# A nanobody against an alpha/beta hydrolase from Bacillota

Target sequence: MALIRINFMAASLHRTVPLMVCLPTDKLVPDEQGVPRPIQGPFATLYLLHGILGSEVDWISGTRIQRWADERNLAVVMPAGENSFYTDHPWSGETYSQFIGQELIDFTRRTFPLSHQRDQTFIGGLSMGGYGALYNGLKFHDIFGAIVSLSAGLNVRPGMEKLRQNLSGLRKRPHISMAFLAQI

Starting nanobody: EVQLVESGGGLVQPGGSLRLSCAASGSIFGVEAKAWYRQAPGKGRELVAGIILDIFPVYADSVKGRFTISRDNAKNTLYLQMNSLRPEDTAVYYCAFLMSEDDTDILDFYWGQGTLVTVSS

Computed backbone of the complex, before any changes:
């Protein structure tokens, strides 16, 4: 799994924005004769949003996302979102929804062998990033084929899986994301 | 199986009002967002309004101040109150729920069949 740090000029945000990218393009898979061959794209892609007070490196440094993605031959794009909630800001002219749903998509699809299929393009996140994933996933539903909740599907820590199981026994899927968002 | 059924569409004059309803049936658990989309002839489907986590309403800029999204969870019903209607609001309106039916936490869109709104003199 290749790990790539990118700084690129984001017109939507009027600045250079860092992002981290995981790509399975360095993998070799055996052919029918057992000969190692470069893995073929295009790859399904997860646009993965960090939480409040975080950065583009949080998912890599604090979780198993790189290994989890490697096991699934999944590309992962982790942009810096600062404390923006991934929405448009009239006071600064920073159009974070245009960044997430248009500019970042166009840039990464031109730069890497990513699938352009809606059903192979995902957005996800935690806390502020979870809100950003829901908001941008709704707004750009023609781009994102699914929104990935991080409470169960990307169980990045053992304690989160146990918490998810306990909450699923309580009648409702966790309003932890809603309660956490209300505290922000 | 989840079913979404829209109602309340019709013909209305500019400046008029309509209320759309979306009745949901089946296993409605883990709904992370509920939304109204519209598709005008020859155009793509666009977000009109949504409720994120049953708390945060969001609106397209073109409808802010004119449209109000609401829900009644006891009836599993989503509403769109449309006021000050314009000819540009003419479209098929779709209800959508963003939810997971399993424990993977991958959310999918579940769509209704749509209801036609026509705004003309």
């Amino acid at each position: 799994m290749a790990l790539i740090r990118i700084n690129f000029m984001a017109a939507s945000l009027h600045r250079t924005v860092p992002l981290m990218v995981c790509l399975p393009t360095d993998k070799l898979v055996p052919d029918e004769q057992g000969v190692p061959r470069p893995i073929q794209g295009p790859f399904a892609t997860l646009y993965l949003l960090h939480g409040i007070l975080g950065s583009e490196v949080d998912w890599i440094s604090g979780t198993r996302i790189q290994r989890w993605a490697d096991e699934r031959n999944l590309a992962v794009v982790m942009p810096a979102g600062e404390n923006s909630f991934y929405t448009d800001h009239p006071w600064s002219g920073e159009t974070y929804s245009q960044f997430i749903g248009q500019e970042l998509i166009d840039f990464t699809r031109r730069t890497f062998p990513l699938s352009h299929q809606r059903d192979q393009t995902f957005i996800g996140g935690l806390s502020m990033g979870g809100y950003g994933a829901l908001y941008n996933g709704l707004k750009f539903h023609d781009i994102f084929g699914a929104i990935v909740s991080l409470s169960a599907g990307l169980n990045v820590r053992p304690g989160m899986e146990k918490l998810r199981q306990n909450l699923s026994g309580l009648r409702k899927r966790p309003h932890i994301s809603m309660a956490f968002l209300a505290q922000i | 199986e989840v079913q979404l059924v829209e109602s309340g569409g019709g013909l209305v004059q500019p400046g008029g009002s309509l209320r759309l309803s979306c009745a949901a049936s089946g296993s409605i658990f883990g709904v992370e967002a509920k939304a109204w989309y519209r598709q005008a002839p020859g155009k793509g489907r666009e977000l009109v309004a949504g409720i994120i986590l049953d708390i945060f309403p969001v609106y397209a800029d073109s409808v802010k101040g004119r449209f109000t999204i609401s829900r009644d969870n006891a009836k599993n019903t989503l509403y769109l109150q449309m006021n000050s209607l314009r000819p540009e609001d003419t479209a098929v309106y779709y209800c959508a729920f963003l939810m997971s039916e399993d424990d993977t936490d991958i959310l999918d869109f579940y769509w209704g069949q749509g209801t036609l709104v026509t705004v003309s003199s």

The site on this Bacillota alpha/beta hydrolase combines a helical face, carrying Tyr131, Leu134, Tyr135, Leu138 and His141, with a strand running from Ala146 to Ser149. The nanobody covers the helix with its three CDR loops and several framework side chains, while CDR3 also forms backbone hydrogen bonds with the strand. Every structure and binding effect described here is a computational prediction, not a measurement.

Numbering is sequential along each chain rather than by an antibody scheme, so any residue numbered above 121 is the target's. Each candidate makes one or more replacements in the parent, meaning the best binder so far.

## CDR3 between helix and strand

The first candidate changes the binder's Phe109 to Pro, and predicted affinity worsens sharply. Phe109 lies against the target's Leu138 and His141, whereas the variant finds no reliable pose. Proline has a shorter reach and restricts the backbone, and either could unsettle this end of CDR3.

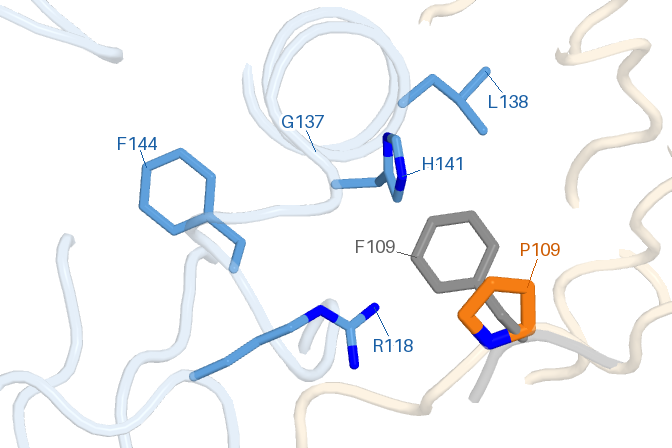
Phe109 to Pro, overlaid on the parent's pose near Leu138 and His141, with the old side chain gray, the new one orange and target residues blue. Only one of the repeated predictions is pictured each time, with dashes for its possible hydrogen bonds; only those that persist from model to model count as bonds in the text.

For the Leu98 to Thr variant, predicted affinity falls far below the parent's. Leu98, at the base of CDR3, touches the target's Ile147, and with threonine no convincing complex emerges. A hydroxyl group is probably a poor fit for this nonpolar spot.

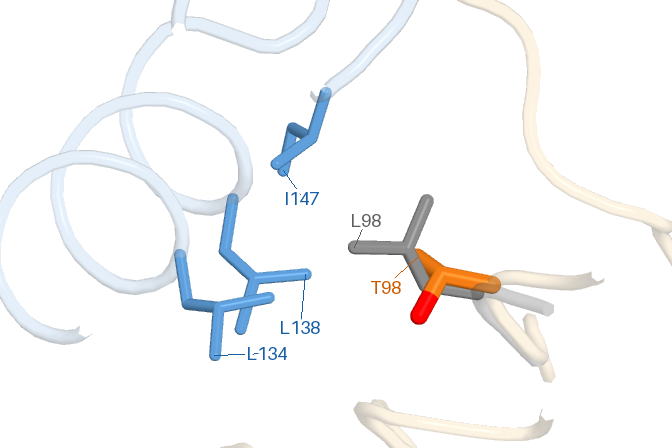
Leu98 to Thr, overlaid on the parent's pose, with the target's Leu134, Leu138 and Ile147.

Asp108 to Arg produces tighter predicted binding. Aspartate only grazes the target's Gly145, and arginine only grazes Gly145 and Ala146. The pose shifts, however: the binder's Glu32 gains a hydrogen bond to Ser149, and its Leu53 reaches Ala152. The charge reversal may therefore act indirectly, through how the nanobody sits. This candidate becomes the parent.

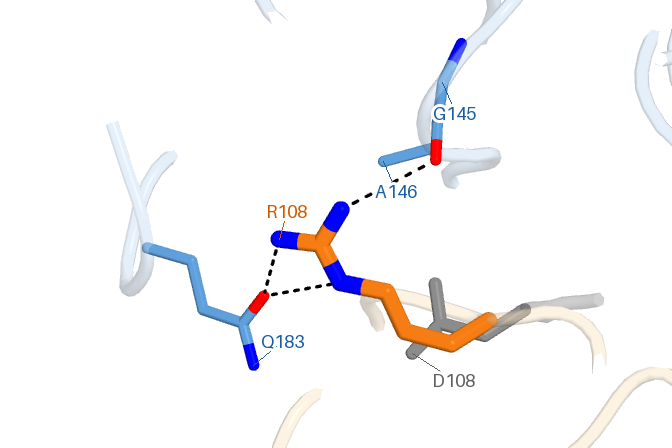
Asp108 to Arg, with the target's Gly145, Ala146 and Gln183.

After Leu98 to Asn, computed affinity turns out much lower. Where leucine meets Ile147, asparagine leaves the binder without a dependable pose. Asparagine is roughly leucine's shape but polar, so together with threonine it suggests that polarity is the problem here.

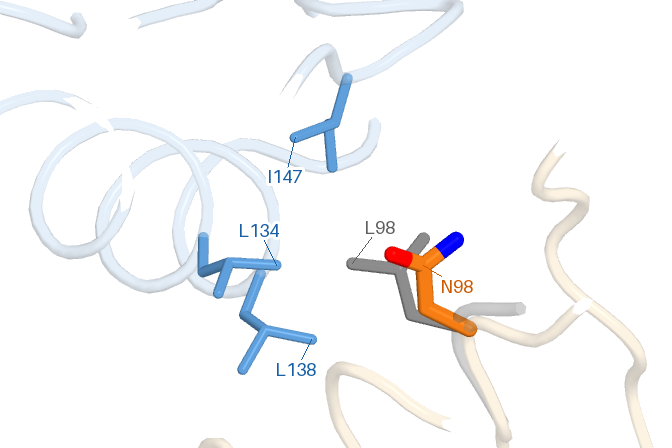
Leu98 to Asn, overlaid on the parent's pose, with the target's Leu134, Leu138 and Ile147.

## CDR2 and CDR3 across the hydrophobic face

A candidate combining Ile52 to Pro, Ile55 to Leu and Leu98 to Ala is predicted to perform worse than the parent. In CDR2, Pro52 keeps Tyr131, Leu134 and Tyr135 but loses Leu138, and position 55 trades Leu163 for Tyr131. Ala98 no longer reaches Ile147. The shifted pose adds some contacts elsewhere and drops others, including Glu32's bond to Ser149. Thinner hydrophobic packing is a plausible cause, though no single replacement can be blamed.

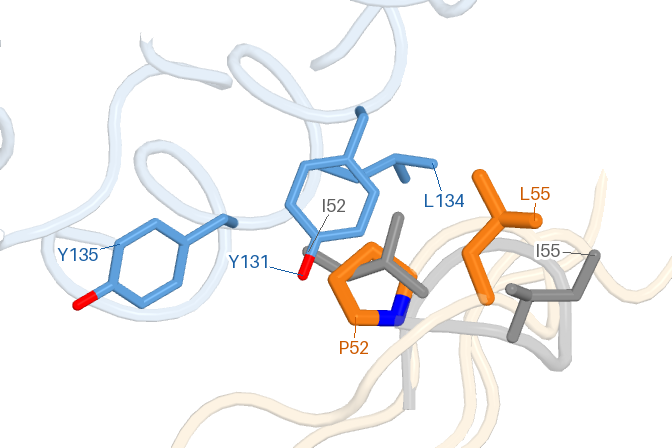
Ile52 to Pro and Ile55 to Leu, with the parent overlaid on the new pose, near the target's Tyr131, Leu134 and Tyr135.

The Phe109 to Gln form performs far worse than the parent in the prediction. The ring now contacts Leu138, His141 and Ile147, while glutamine yields no trustworthy pose. Glutamine lacks proline's backbone restriction, so the shared problem may be the loss of a sizeable nonpolar side chain.

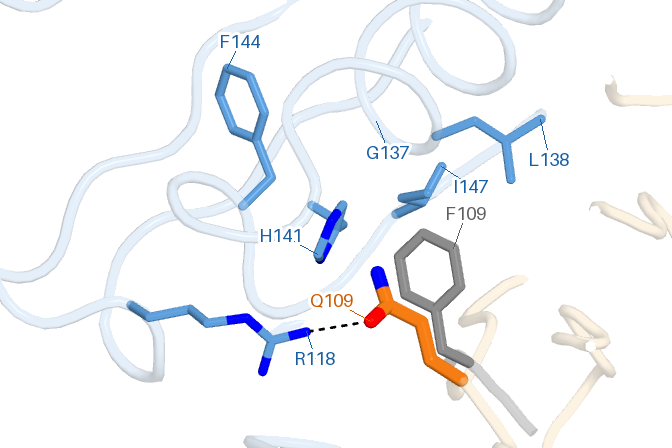
Phe109 to Gln, with the target's Leu138, His141, Phe144 and Ile147.

With Asp105 to Pro, predicted affinity improves. In this parent, the CDR3 aspartate touches Leu150 and forms a salt bridge with Arg173. Proline gives up the bridge and rests against Val148, Leu150 and Phe180. An uncharged residue may suit these nonpolar neighbors better than a carboxylate, which is costly to strip of water. Pro105 is carried forward.

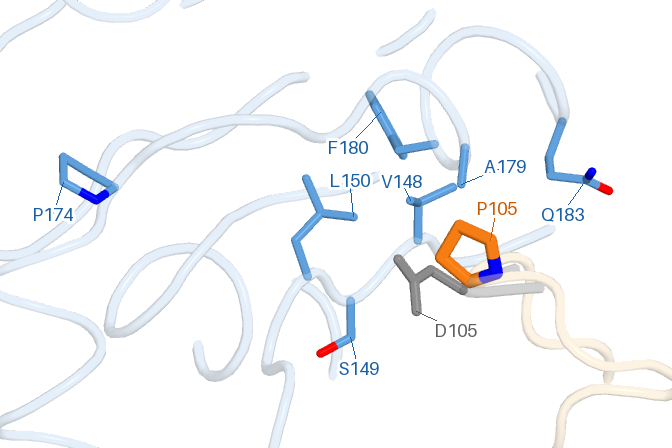
Asp105 to Pro, with the target's Val148, Ser149, Leu150 and Phe180.

For Phe56 to Met, modelled affinity stays about level. The pose shifts, but both CDR2 side chains lean on the target's Tyr131, suggesting that a flexible nonpolar chain can stand in for the ring. A tie does not displace the parent, so Phe56 stays.

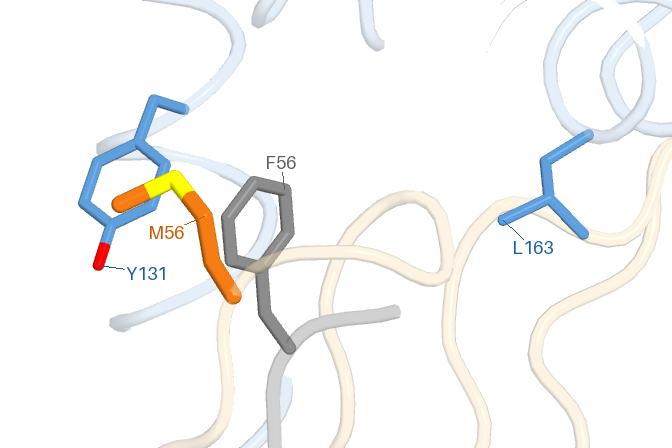
Phe56 to Met, with the target's Tyr131 and Leu163.

Pro105 to Ala leaves predicted binding essentially unaltered. The contacts with Val148, Leu150 and Phe180 give way, in a shifted pose, to a backbone hydrogen bond with Ser149. The earlier gain may thus owe more to removing aspartate than to proline's ring. The parent keeps Pro105.

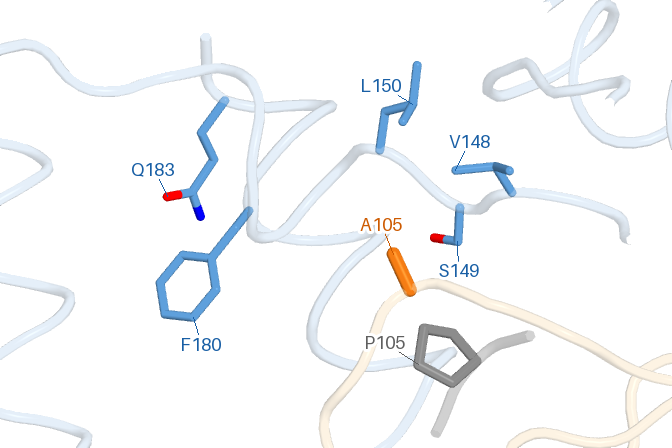
Pro105 to Ala, with the target's Val148, Ser149, Leu150 and Phe180.

## The loops around Leu134 and the strand

Following Glu32 to Gly, expected affinity is about unchanged. The CDR1 glutamate touches Leu134 and hydrogen-bonds to Ser149, while glycine merely brushes Leu134. As the pose adjusts, the binder's Phe109 loses Ile147 and its Pro105 gains a backbone bond to Ser149, which may compensate. Glu32 is retained but appears dispensable.

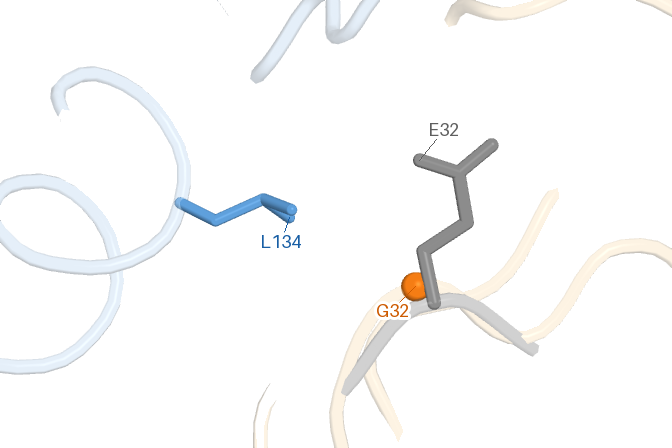
Glu32 to Gly, with the parent overlaid on the new pose, beside the target's Leu134.

The candidate with Ile52 to Gln, Phe56 to Asp and Pro105 to Leu is predicted to fare far worse than the parent. It adopts a different pose. Gln52 keeps only Leu134 of its helix partners and hydrogen-bonds to Ile147 and Ser149 instead. Asp56 leaves Tyr131, and Leu105 has no lasting contact. The effects cannot be separated, but the new hydrogen bonds apparently fail to repay the lost nonpolar packing.

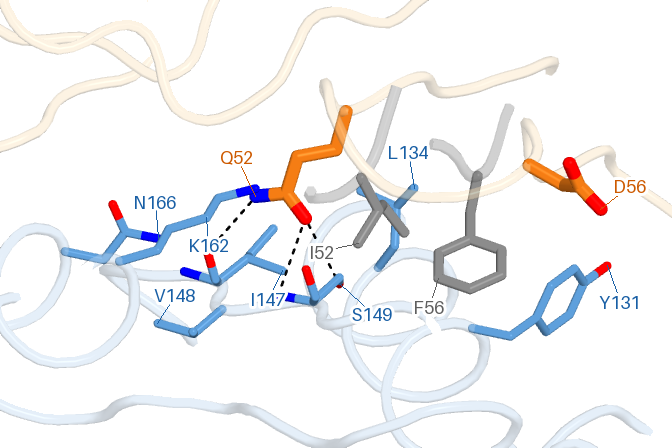
Ile52 to Gln and Phe56 to Asp, with the target's Tyr131, Leu134, Ile147 and Ser149.

The form carrying Asp54 to Glu, Thr104 to Ile and Ile106 to Leu is modelled to bind far more weakly than the parent. Positions 54 and 104 make no persistent target contact before or after. Position 106 moves from Ile184 to Ala146, and Pro105 loses Leu150 as the pose shifts. These modest changes do not explain so large a drop.

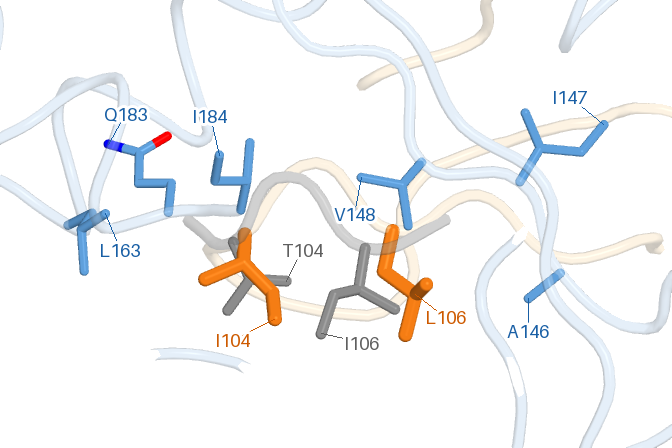
Ile106 to Leu and Thr104 to Ile, with the target's Ala146, Val148 and Ile184.

With Glu32 to Tyr, predicted affinity is roughly maintained. Tyrosine exchanges the hydrogen bond to Ser149 for packing against Ser149 and Leu163, while still touching Leu134. The binder's Asp103 also gains a salt bridge with Arg173. Since glutamate, glycine and tyrosine perform alike, position 32 seems permissive, and the parent stands.

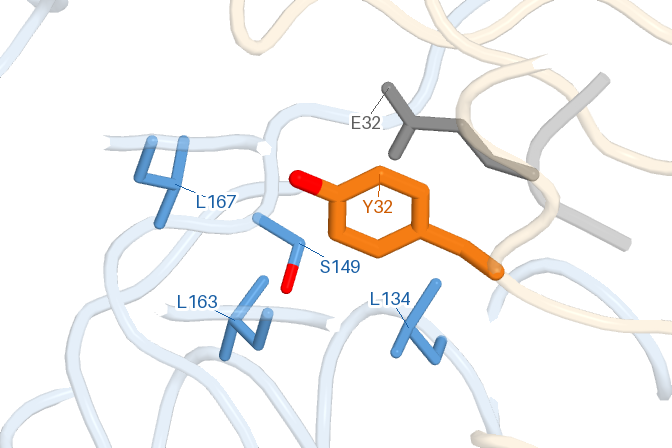
Glu32 to Tyr, with the target's Leu134, Ser149 and Leu163.

For Leu107 to Trp, computed affinity falls steeply. Both CDR3 residues touch Ile147 and pair with its backbone, and tryptophan also reaches Val148 and Ser149. Yet the pose shifts, and Glu32 loses its bond to Ser149. That bond seems expendable, so a likelier cause is a bulky ring disturbing the fit along the strand. More contact need not mean a better fit.

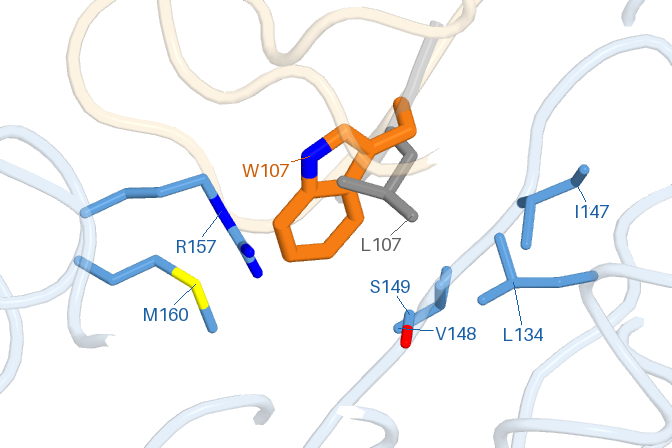
Leu107 to Trp, with the target's Leu134, Ile147, Val148 and Ser149.

## The helix face and its rim

Asp54 to Ile produces weaker predicted binding. Neither CDR2 residue holds a contact with the target, and the shifted pose even brings Leu53 to Tyr131 and bonds Pro105's backbone to Ser149. The contacts do not account for the loss. Aspartate might help shape the loop, which would also fit the earlier candidate containing Glu54.

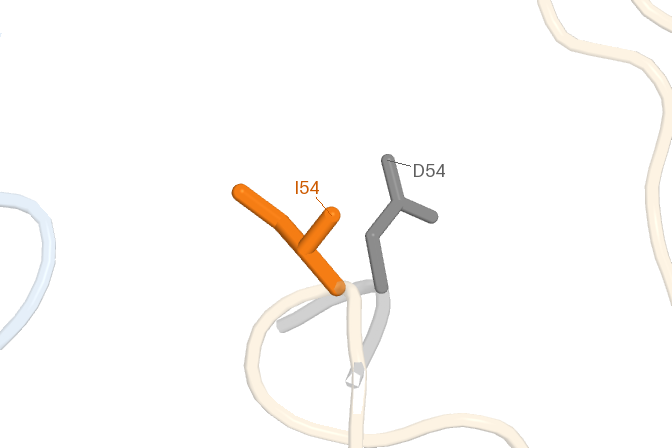
Asp54 to Ile, with the parent overlaid on the new pose and no target residue close enough to show.

After Ile55 to Arg, Asp103 to Gly and Phe109 to Leu, predicted affinity comes out higher. The pose shifts, Arg55 gives up isoleucine's contact with Leu163, and Gly103 just skims that residue, which aspartate did not engage. Leu109 holds His141 but not Leu138 or Ile147. The contacts offer no clear reason for the gain, and no one replacement can take the credit. Still, position 109 evidently need not be aromatic in this setting. All three replacements enter the parent.

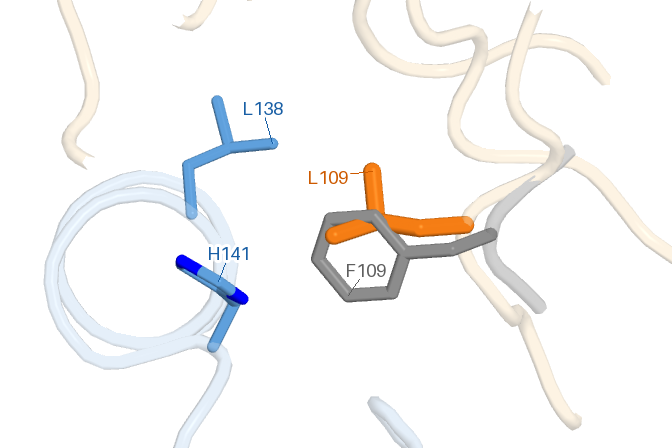
Phe109 to Leu, with the parent overlaid on the new pose, beside the target's Leu138 and His141.

The variant with Ile52 to Leu, Leu53 to Thr and Pro105 to Tyr is predicted to perform on a par with the parent. Leu52 keeps Tyr131, Leu134 and Tyr135 but not Leu138, and Thr53 has only a faint hold on Leu134. In the shifted pose, Leu109 picks up Leu138 as Leu98 releases it. Tyr105 preserves the backbone bond that proline now makes with Ser149. The packing seems largely rearranged rather than lost, and none of the three is kept.

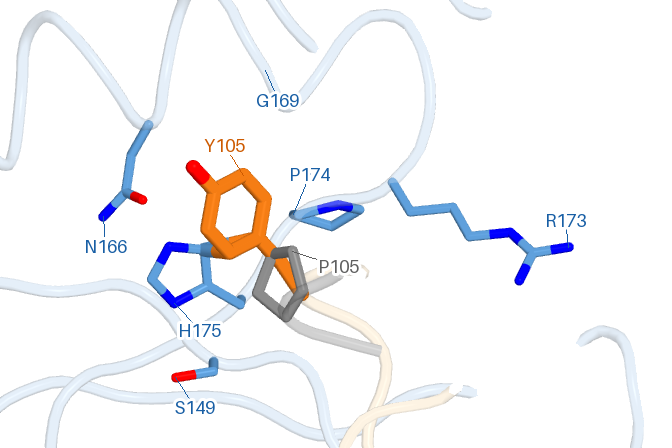
Pro105 to Tyr, with the parent overlaid on the new pose, near the target's Ser149, Arg173 and Pro174.

The Phe29 to Met form performs about as well as the parent in the model. This CDR1 phenylalanine has no stable target contact, and methionine only brushes Arg173 in a shifted pose. The position probably lies too far out to contribute much, and Phe29 remains.

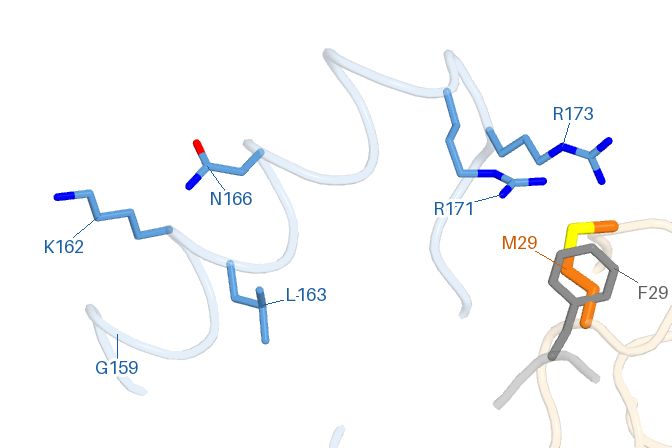
Phe29 to Met, with the target's Lys162, Leu163, Asn166 and Arg173.

## The complex as a whole

The best design overall carries Ile55 to Arg, Asp103 to Gly, Asp105 to Pro, Asp108 to Arg and Phe109 to Leu. It is predicted to bind far better than the starting nanobody, and its interface is modelled with confidence.

Final nanobody: EVQLVESGGGLVQPGGSLRLSCAASGSIFGVEAKAWYRQAPGKGRELVAGIILDRFPVYADSVKGRFTISRDNAKNTLYLQMNSLRPEDTAVYYCAFLMSEDGTPILRLYWGQGTLVTVSS

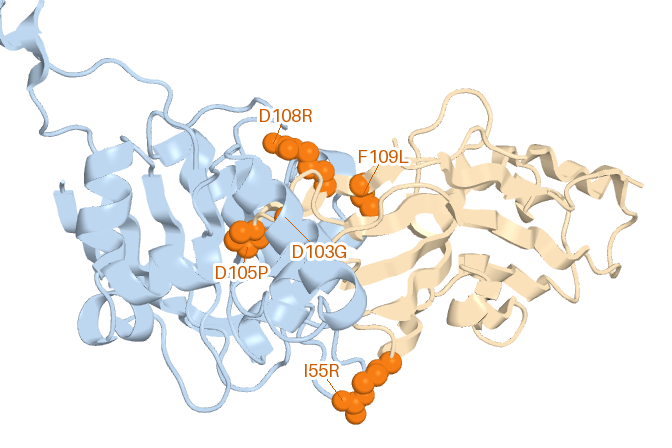
The final complex, with the target pale blue, the binder pale orange and the side chains that differ from the start as orange spheres.

The predictions favor nonpolar cover for the target's helix. The binder's Ile52 spans Tyr131, Leu134, Tyr135 and Leu138, flanked by Ala33, Leu47, Leu53, Val58 and either Phe or Met at 56. Framework residues Tyr37, Arg45 and Trp111 surround His141, with Tyr37 also hydrogen-bonded to the backbone of Leu138. The clearest preferences lie in CDR3: leucine at 98, against Leu138 and Ile147, and a sizeable hydrophobic residue, Phe or Leu, at 109.

Along the strand, the predictions favor backbone pairing, from Leu107 to the target's Ile147 and from position 105 to Ser149. Proline or alanine serves at 105, and arginine is preferred to aspartate at 108. Positions 29 and 32 accept the substitutes tried. The choices to avoid are polar side chains at 98 or 109, proline at 109, tryptophan at 107 and isoleucine in place of Asp54. Polar residues at 52 and 56 also look risky, though they were tested only in combination.